Designing a Minibinder Surface for a SnoaL-like Domain-Containing Protein

The target, a SnoaL-like domain-containing protein from the Terrabacteria group, poses a mixed chemical problem. The site combines a greasy patch, built from phenylalanine, proline, alanine and glycine, with a surrounding set of acidic side chains and a single prominent lysine. A flexible-looking stretch of asparagine, glycine and threonine lies at one edge and offers mostly polar groups and exposed backbone. A binder must therefore bury hydrophobic surface while also answering charge. The complexes described here were predicted rather than solved, and binding was judged from those same predictions, with no measurement behind either.

The target sequence was: MSVNLEIFYAYNNGLITGDFPAVFETMADDIIWHQPGQHSNSGTVVGKEALGAHLAQFSEKTNGTFKVLTNWVSENIDLVAANVTFVGTRPDGEELNMNGIDLFRMDDGKIKEVWLFSSDQAVEDAFWG

The starting minibinder, of 63 residues, was: SILEELEKAEKVLQKAAKDPDVRGFALVLIRMARKAKEKEKKGEDASDITSAVLQQAASFAAH

Computed backbone of the complex, before any changes:
Amino acid sequence: MSVNLEIFYAYNNGLITGDFPAVFETMADDIIWHQPGQHSNSGTVVGKEALGAHLAQFSEKTNGTFKVLTNWVSENIDLVAANVTFVGTRPDGEELNMNGIDLFRMDDGKIKEVWLFSSDQAVEDAFWG
Amino acid sequence: SILEELEKAEKVLQKAAKDPDVRGFALVLIRMARKAKEKEKKGEDASDITSAVLQQAASFAAH
């Protein structure tokens, strides 16, 4: 298994098991995270501290139910592309069940830059508000 | 009790917040722990928030 896929699997396993120290160990200190859309959490976040708050806010907005499930993953040179399903339930009972792509640029054995893609950005925007 | 468990988790997260790598995440979880405690005091269902906070606080205690 390549170094870049090993890093992705460490990241993904940390997410699945709730081991967020392990998640942050896979990241560059100056990681760049591009959240798509036009919702309250959309935009570019730089650095682990800002990204940590950003990621935890999805859990906060769904009372801890937000999950990202990887369907398949593939690599090309320094890029890793994961097909994902992300799910969550708002406190009012509204549910998100969305397909997407997470694209990771690896650099020096770390996740350096991330682009997320949603299969229906308008629906996702409405869910996050 | 659930309140006692949430108080323990908040202390773990306060210690974790001293590490800049995880501080942003930990600070939001502290806010979630306080929200869960408020819901418990009001008799509201906080089981999802509580479960997430307790599980994630345990991961910081293991590191």

The starting binder met the target through helix 2, helix 3 and the loops beside them. In the loop before helix 2, Asp21 formed a salt bridge with target Lys48, although it also lay near the like-charged Asp29, and Val22 packed against Phe24. On helix 2, Arg23 paired with Glu49, Phe25 sat among Phe20, Phe24, Gly52 and Ala56, Val28 covered Ala53, Ala56 and Glu60, and Arg31 paired with Glu60. On helix 3, Ile49 met Asn63, Ala52 met Gly64, and Ser59 hydrogen-bonded to the backbone of Gly18. This design was the first incumbent, and each mutant was compared with the incumbent of its moment.

The first mutant carried Phe25Arg, in helix 2. It brought a large predicted loss, and the starting design was kept. Phe25 had packed against Phe20, Phe24, Gly52 and Ala56 of the target; with arginine, the model no longer settled on a binding pose it could trust. A likely reason is that a charged side chain is poorly suited to so greasy a patch.

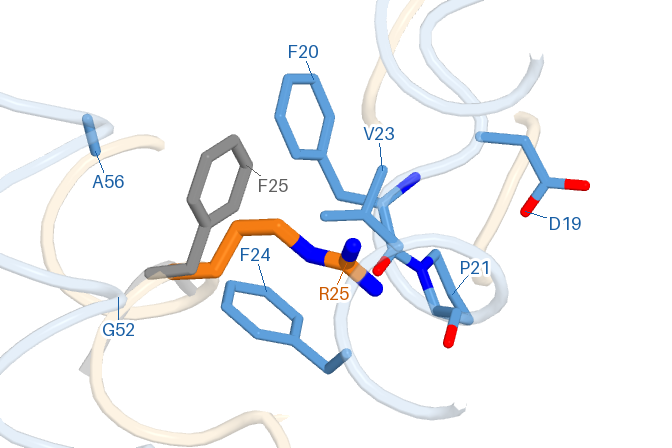
Close-up of Phe25Arg laid onto the earlier design's pose, with the old side chain in gray, the new one in orange and target residues including Phe20, Phe24, Gly52 and Ala56 in blue. Dashes in these pictures mark polar contacts in a single prediction; the discussion ignores those that don't recur across predictions.

Phe25Leu tested the same position with a side chain that stayed hydrophobic. The result was again a large predicted loss, and the incumbent was unchanged. No reliable pose emerged here either. Since leucine is greasy but smaller and not aromatic, hydrophobicity alone was apparently not enough to replace phenylalanine.

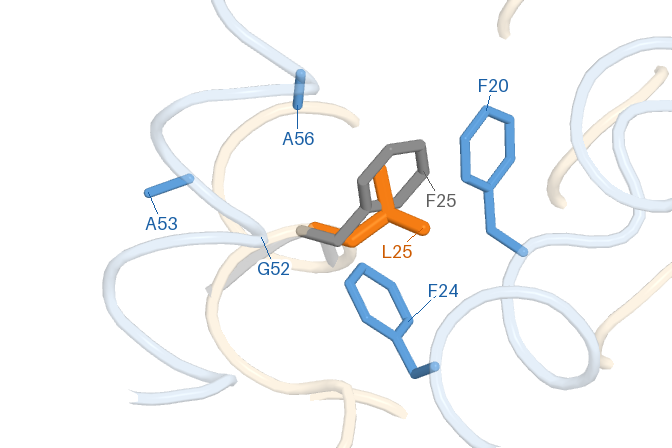
Close-up of Phe25Leu laid onto the earlier design's pose, with target residues Phe20, Phe24, Gly52, Ala53 and Ala56.

The next mutant, Ala52Ile, altered helix 3 where it faces the target's Gly64. It was predicted to bind about as well as the incumbent, which was retained. Isoleucine still packed on Gly64, and binder Gln56 gained a hydrogen bond to the backbone of Gly18. The extra hydrophobic bulk seems to have found little additional surface to cover.

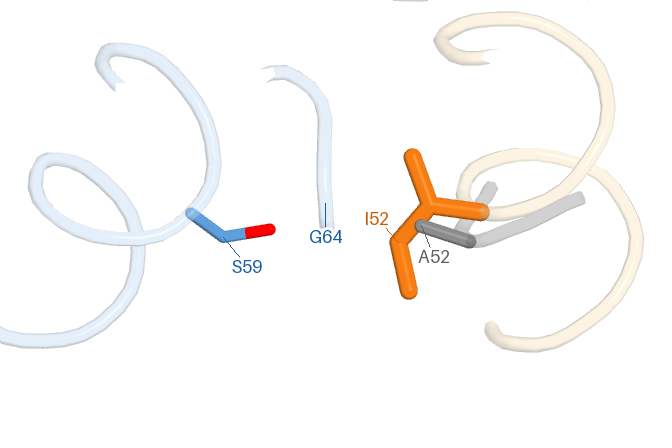
Close-up of Ala52Ile, with target residues Ser59 and Gly64.

Asp21Phe+Val22Tyr+Gln56Leu+Ser59Leu changed two loop residues and two on helix 3. Together they produced a large predicted loss, so none was carried forward. Before the edits, Asp21 had paired with Lys48, Val22 had packed on Phe24, Gln56 had packed on Phe20, and Ser59 had bonded to the backbone of Gly18. Afterwards no dependable pose was found. Giving up the acid opposite Lys48 may have contributed, but the four edits cannot be separated.

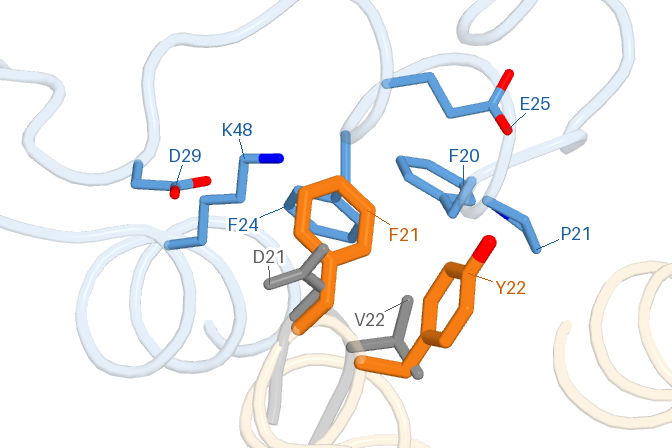
Close-up of Asp21Phe and Val22Tyr laid onto the earlier design's pose, with target residues including Phe20, Phe24, Asp29 and Lys48.

Pro20Leu lay in the loop leading into helix 2. This edit caused a large predicted loss, and the incumbent stood. Pro20 had made only a marginal contact with Glu49, and Leu20 made no lasting one; the binder also shifted, and Ser59 lost its hydrogen bond to the backbone of Gly18. So slight a direct contact does not explain the size of the loss.

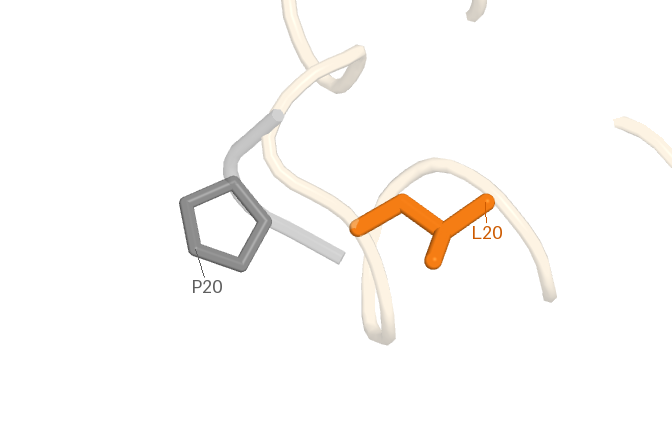
Close-up of Pro20Leu, with the old binder laid onto the new pose and no target residue close enough to be drawn.

Pro20Tyr+Met32Gln+Ser59Ile+His63Leu spread its edits over the loop, helix 2, helix 3 and the C-terminal end. It too showed a large predicted loss and was set aside. Met32 had packed on Glu60, Ser59 had reached the Gly18 backbone, and His63 had packed on Pro21, while Pro20 had grazed Glu49. With no trustworthy pose for the mutant, the contacts cannot show which edit did the harm.

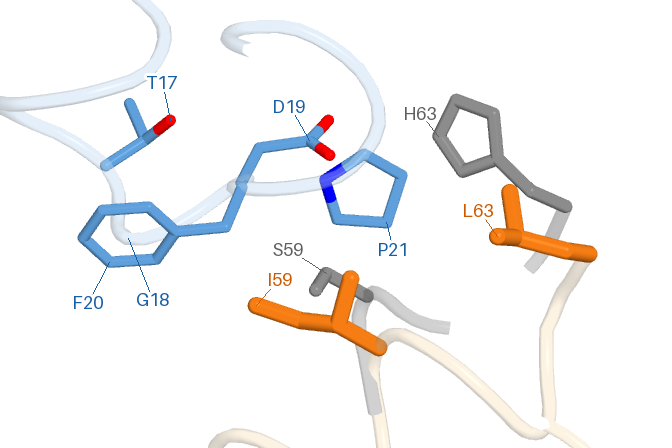
Close-up of Ser59Ile and His63Leu, with target residues Thr17, Gly18, Asp19, Phe20 and Pro21.

In Pro20Arg+Lys35Thr+Gln55Leu+His63Ile, position 20 was changed again, alongside one residue in helix 2, one in helix 3 and the C-terminal one. The outcome was a large predicted loss, leaving the starting design in place. Lys35 had only brushed Glu60, Gln55 had held no stable contact, and His63 had packed on Pro21. The model gave no firm pose, and the share of each edit remains unknown.

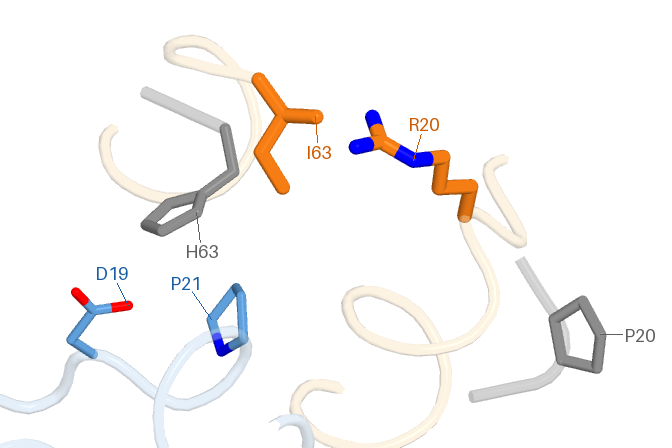
Close-up of His63Ile and Pro20Arg laid onto the earlier design's pose, with target residues Asp19 and Pro21.

Ile49Ala trimmed a helix 3 side chain that packed on Asn63. The predicted binding was essentially level with the incumbent's, and the edit was not kept. Ala49 only skimmed Asn63, and neighbouring Ala52 lost its contact with Gly64, yet Lys35 gained a salt bridge with Glu60. That new charge pairing may have offset the lost packing.

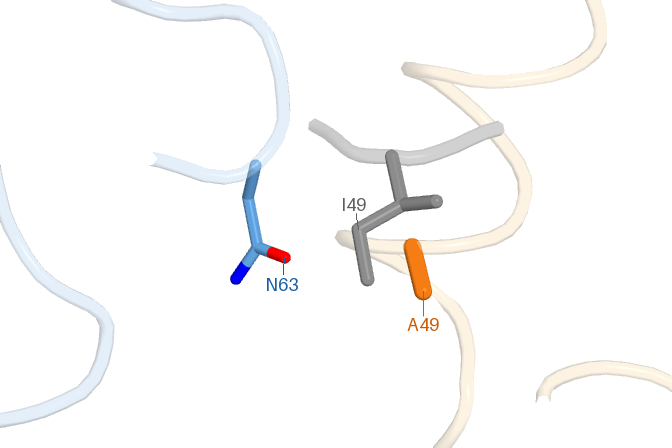
Close-up of Ile49Ala, with target residue Asn63.

Lys39Met, near the end of helix 2, replaced a charged residue that had no stable contact with the target. It gave a clear predicted gain and became the new incumbent. Met39 itself made only a glancing contact with Asn63. Elsewhere, Lys35 formed a hydrogen bond to Asn63 and Gln56 packed on Gly18. The gain may owe more to these neighbouring contacts than to methionine's own, though the model does not settle the point.

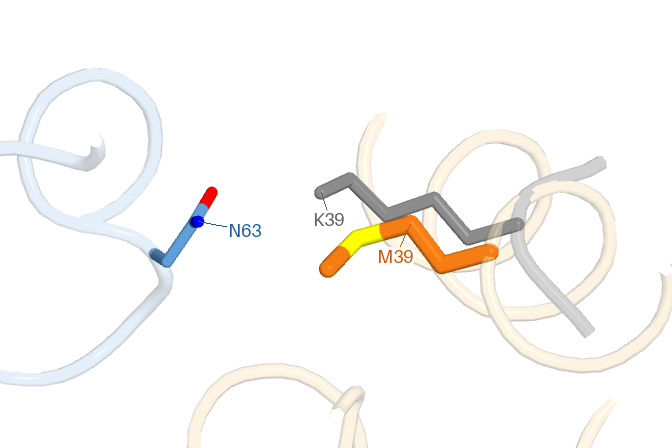
Close-up of Lys39Met, with target residue Asn63.

Ala52Thr, built on the Lys39Met design, returned to the helix 3 position opposite Gly64. A clear predicted gain followed, and the edit was carried forward. Thr52 kept the packing on Gly64 and added a hydrogen bond to its backbone, while Ser59 came to pack on Asp19. Isoleucine at this position had offered bulk without a polar group, so the hydroxyl is a plausible source of the improvement.

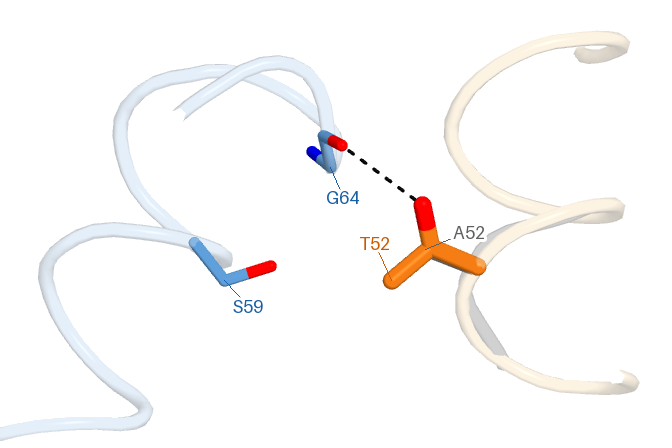
Close-up of Ala52Thr, with target residues Ser59 and Gly64.

Arg23Gly removed a whole side chain from the start of helix 2. The mutant suffered a large predicted loss, and the incumbent remained. Arg23 had both packed on Glu49 and formed a salt bridge with it; Gly23 held no stable contact. The loss is consistent with the acidic Glu49 being left without its positive partner.

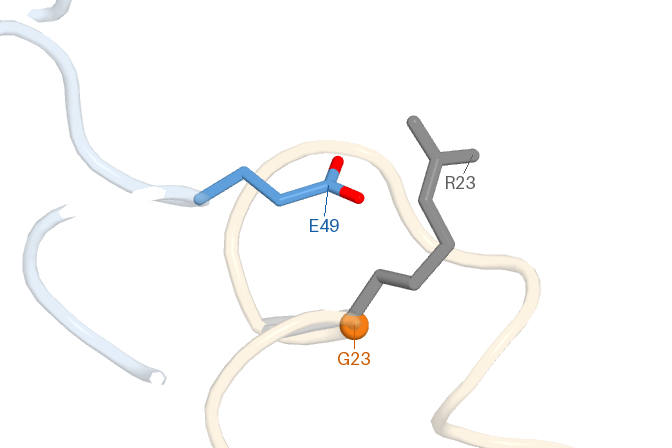
Close-up of Arg23Gly, with target residue Glu49.

Phe25Leu was then tried again, now in the improved background. It once more gave a large predicted loss and was rejected. Leu25 kept no steady hold on the target, and the damage spread: Asp21 lost its salt bridge with Lys48, and His63 lost its packing on Pro21. The smaller, non-aromatic side chain again appeared unable to fill the place of phenylalanine.

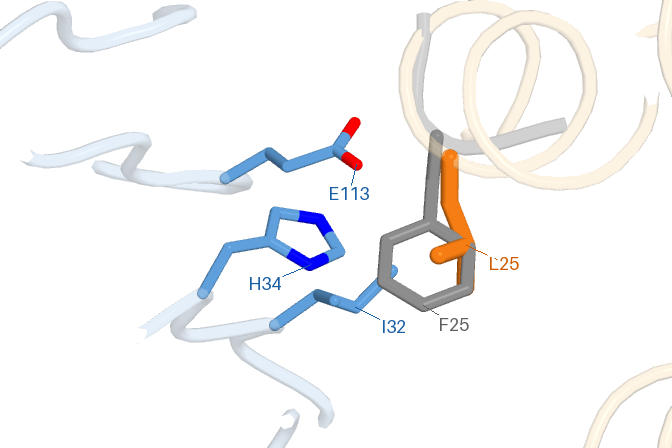
Close-up of Phe25Leu, with the old binder laid onto the new pose and target residues Ile32, His34 and Glu113.

Arg23Gln kept a long polar side chain at position 23 but took away its charge. This, too, was a large predicted loss, and the incumbent was unaltered. Gln23 still packed on Glu49, but the salt bridge was gone. Val28 also lost its contact with Gln57, Ile49 its packing on Asn63, and Gln56 its packing on Gly18. Contact with Glu49 without a positive charge was evidently a poor substitute.

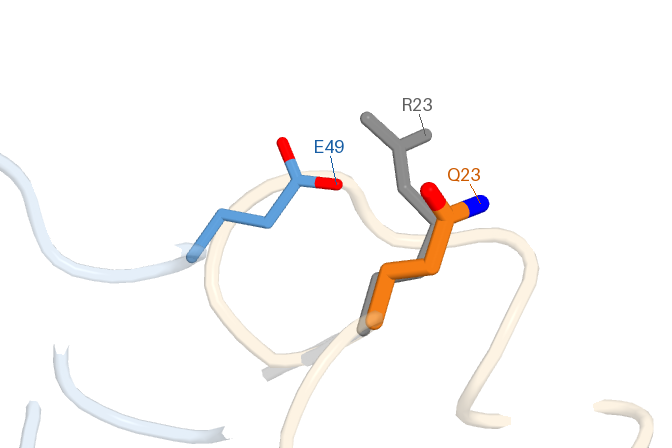
Close-up of Arg23Gln, with target residue Glu49.

Val28Phe enlarged a side chain in the middle of helix 2. A large predicted loss resulted, and valine was retained. Val28 had packed on Ala53, Ala56, Gln57 and Glu60; the phenylalanine version yielded no pose worth trusting. The space beside these residues was probably too small for the larger ring.

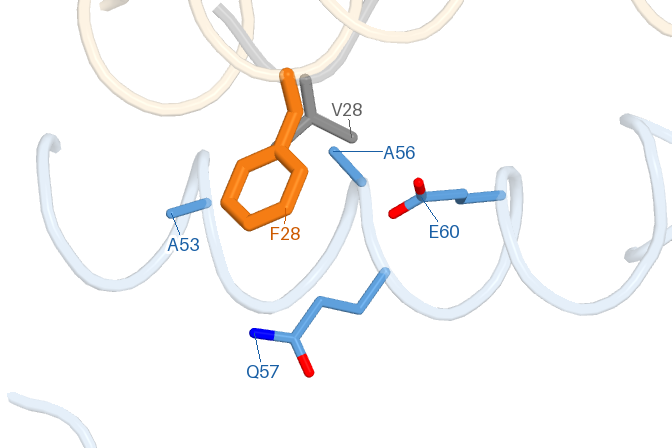
Close-up of Val28Phe, with target residues Ala53, Ala56, Gln57 and Glu60.

Lys35Glu reversed a charge further along helix 2. It was met by a large predicted loss, and the edit was dropped. Lys35 had been hydrogen-bonded to Asn63, and no secure pose survived the change. An added negative charge is likely to be unwelcome near a surface that already carries Glu60.

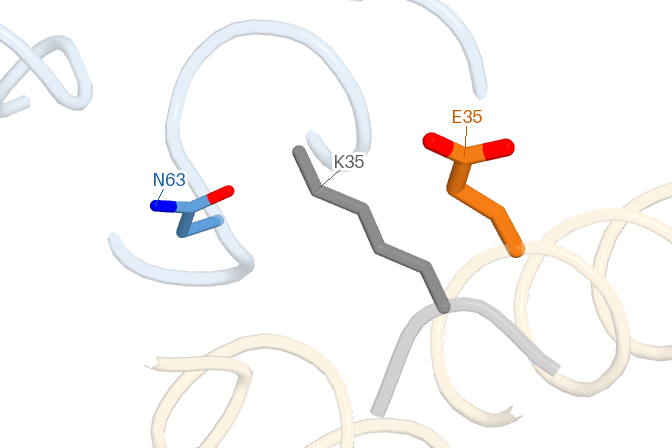
Close-up of Lys35Glu, with target residue Asn63.

Phe25Asp placed an acid where the aromatic ring had been. The consequence was another large predicted loss, with the incumbent again kept. Asp25 formed a hydrogen bond to Asn83 of the target, but in a different pose, away from the original packing on Phe20, Phe24, Gly52 and Ala56. A small charged side chain could hardly replace that hydrophobic contact.

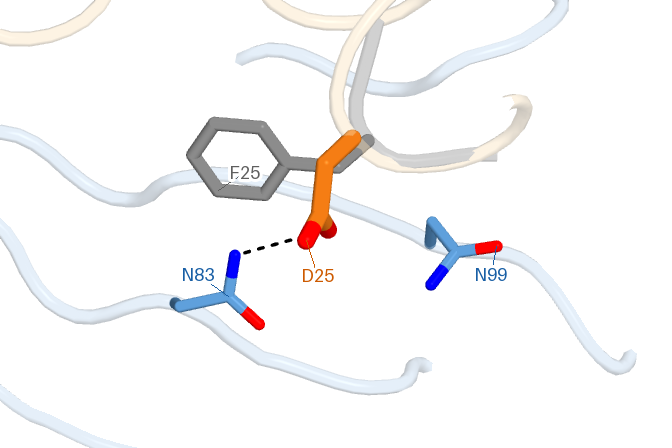
Close-up of Phe25Asp, with the old binder laid onto the new pose and target residues Asn83 and Asn99.

Ile30Thr+Ala33Val+Gln55Asn+Ser59Met combined two edits in helix 2 with two in helix 3. The set gave a clear predicted gain, and all four edits entered the incumbent. Positions 30 and 33 had no stable target contact before or after. Asn55 preserved Gln55's hydrogen bond to the backbone of Thr17. Met59 gave up serine's bond to the Gly18 backbone but still packed on Asp19. These contacts do not explain the gain, and it cannot be assigned to any one edit.

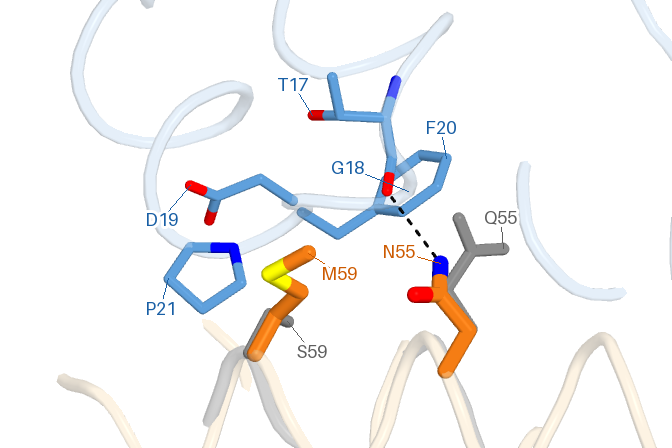
Close-up of Ser59Met and Gln55Asn, with target residues Thr17, Gly18, Asp19, Phe20 and Pro21.

That last mutant was the overall best. It carried Ile30Thr, Ala33Val, Lys39Met, Ala52Thr, Gln55Asn and Ser59Met, and showed a large predicted gain over the starting design. Its sequence was: SILEELEKAEKVLQKAAKDPDVRGFALVLTRMVRKAKEMEKKGEDASDITSTVLNQAAMFAAH

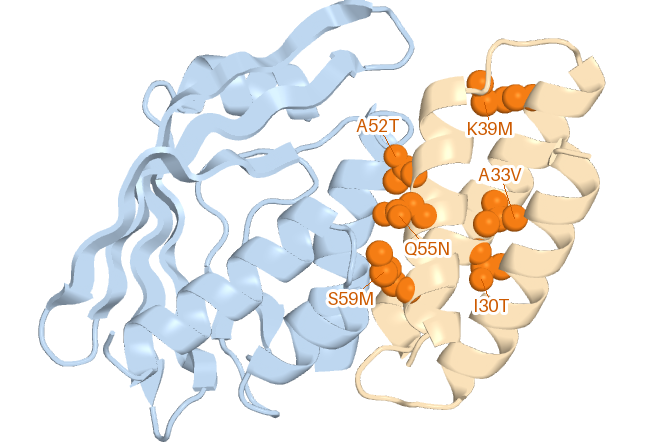
The whole final complex, with the target in pale blue, the binder in pale orange and the side chains that differ from the start as orange spheres.

Taken together, the predictions favor a binder that sets an aromatic side chain against the target's Phe20, Phe24, Gly52 and Ala56. Phenylalanine at binder position 25 filled this role, and arginine, leucine and aspartate all failed there. Beside it, position 23 favors a positive charge facing Glu49, since neither glycine nor glutamine sufficed. Position 28 favors the compact valine over phenylalanine against Ala53 and Ala56. Position 35 favors lysine over glutamate near Asn63 and Glu60.

On helix 3, position 52 favors threonine, which can both pack on Gly64 and bond to its backbone; isoleucine brought no clear change. Position 49 looks more tolerant, as alanine was nearly neutral there. Methionine at position 39 was favored, though its own contact was slight. Pro20 is best left alone, because leucine alone was costly, even if the reason is unclear. Asp21 opposite Lys48 and His63 beside Pro21 are sensible to keep, but their replacements were tried only in groups. The same caution applies to position 59, where methionine appeared in a favored set and leucine and isoleucine in unfavorable ones. Above all, the predictions advise against placing charge in the greasy patch, removing the positive partner of Glu49, or adding negative charge near Glu60.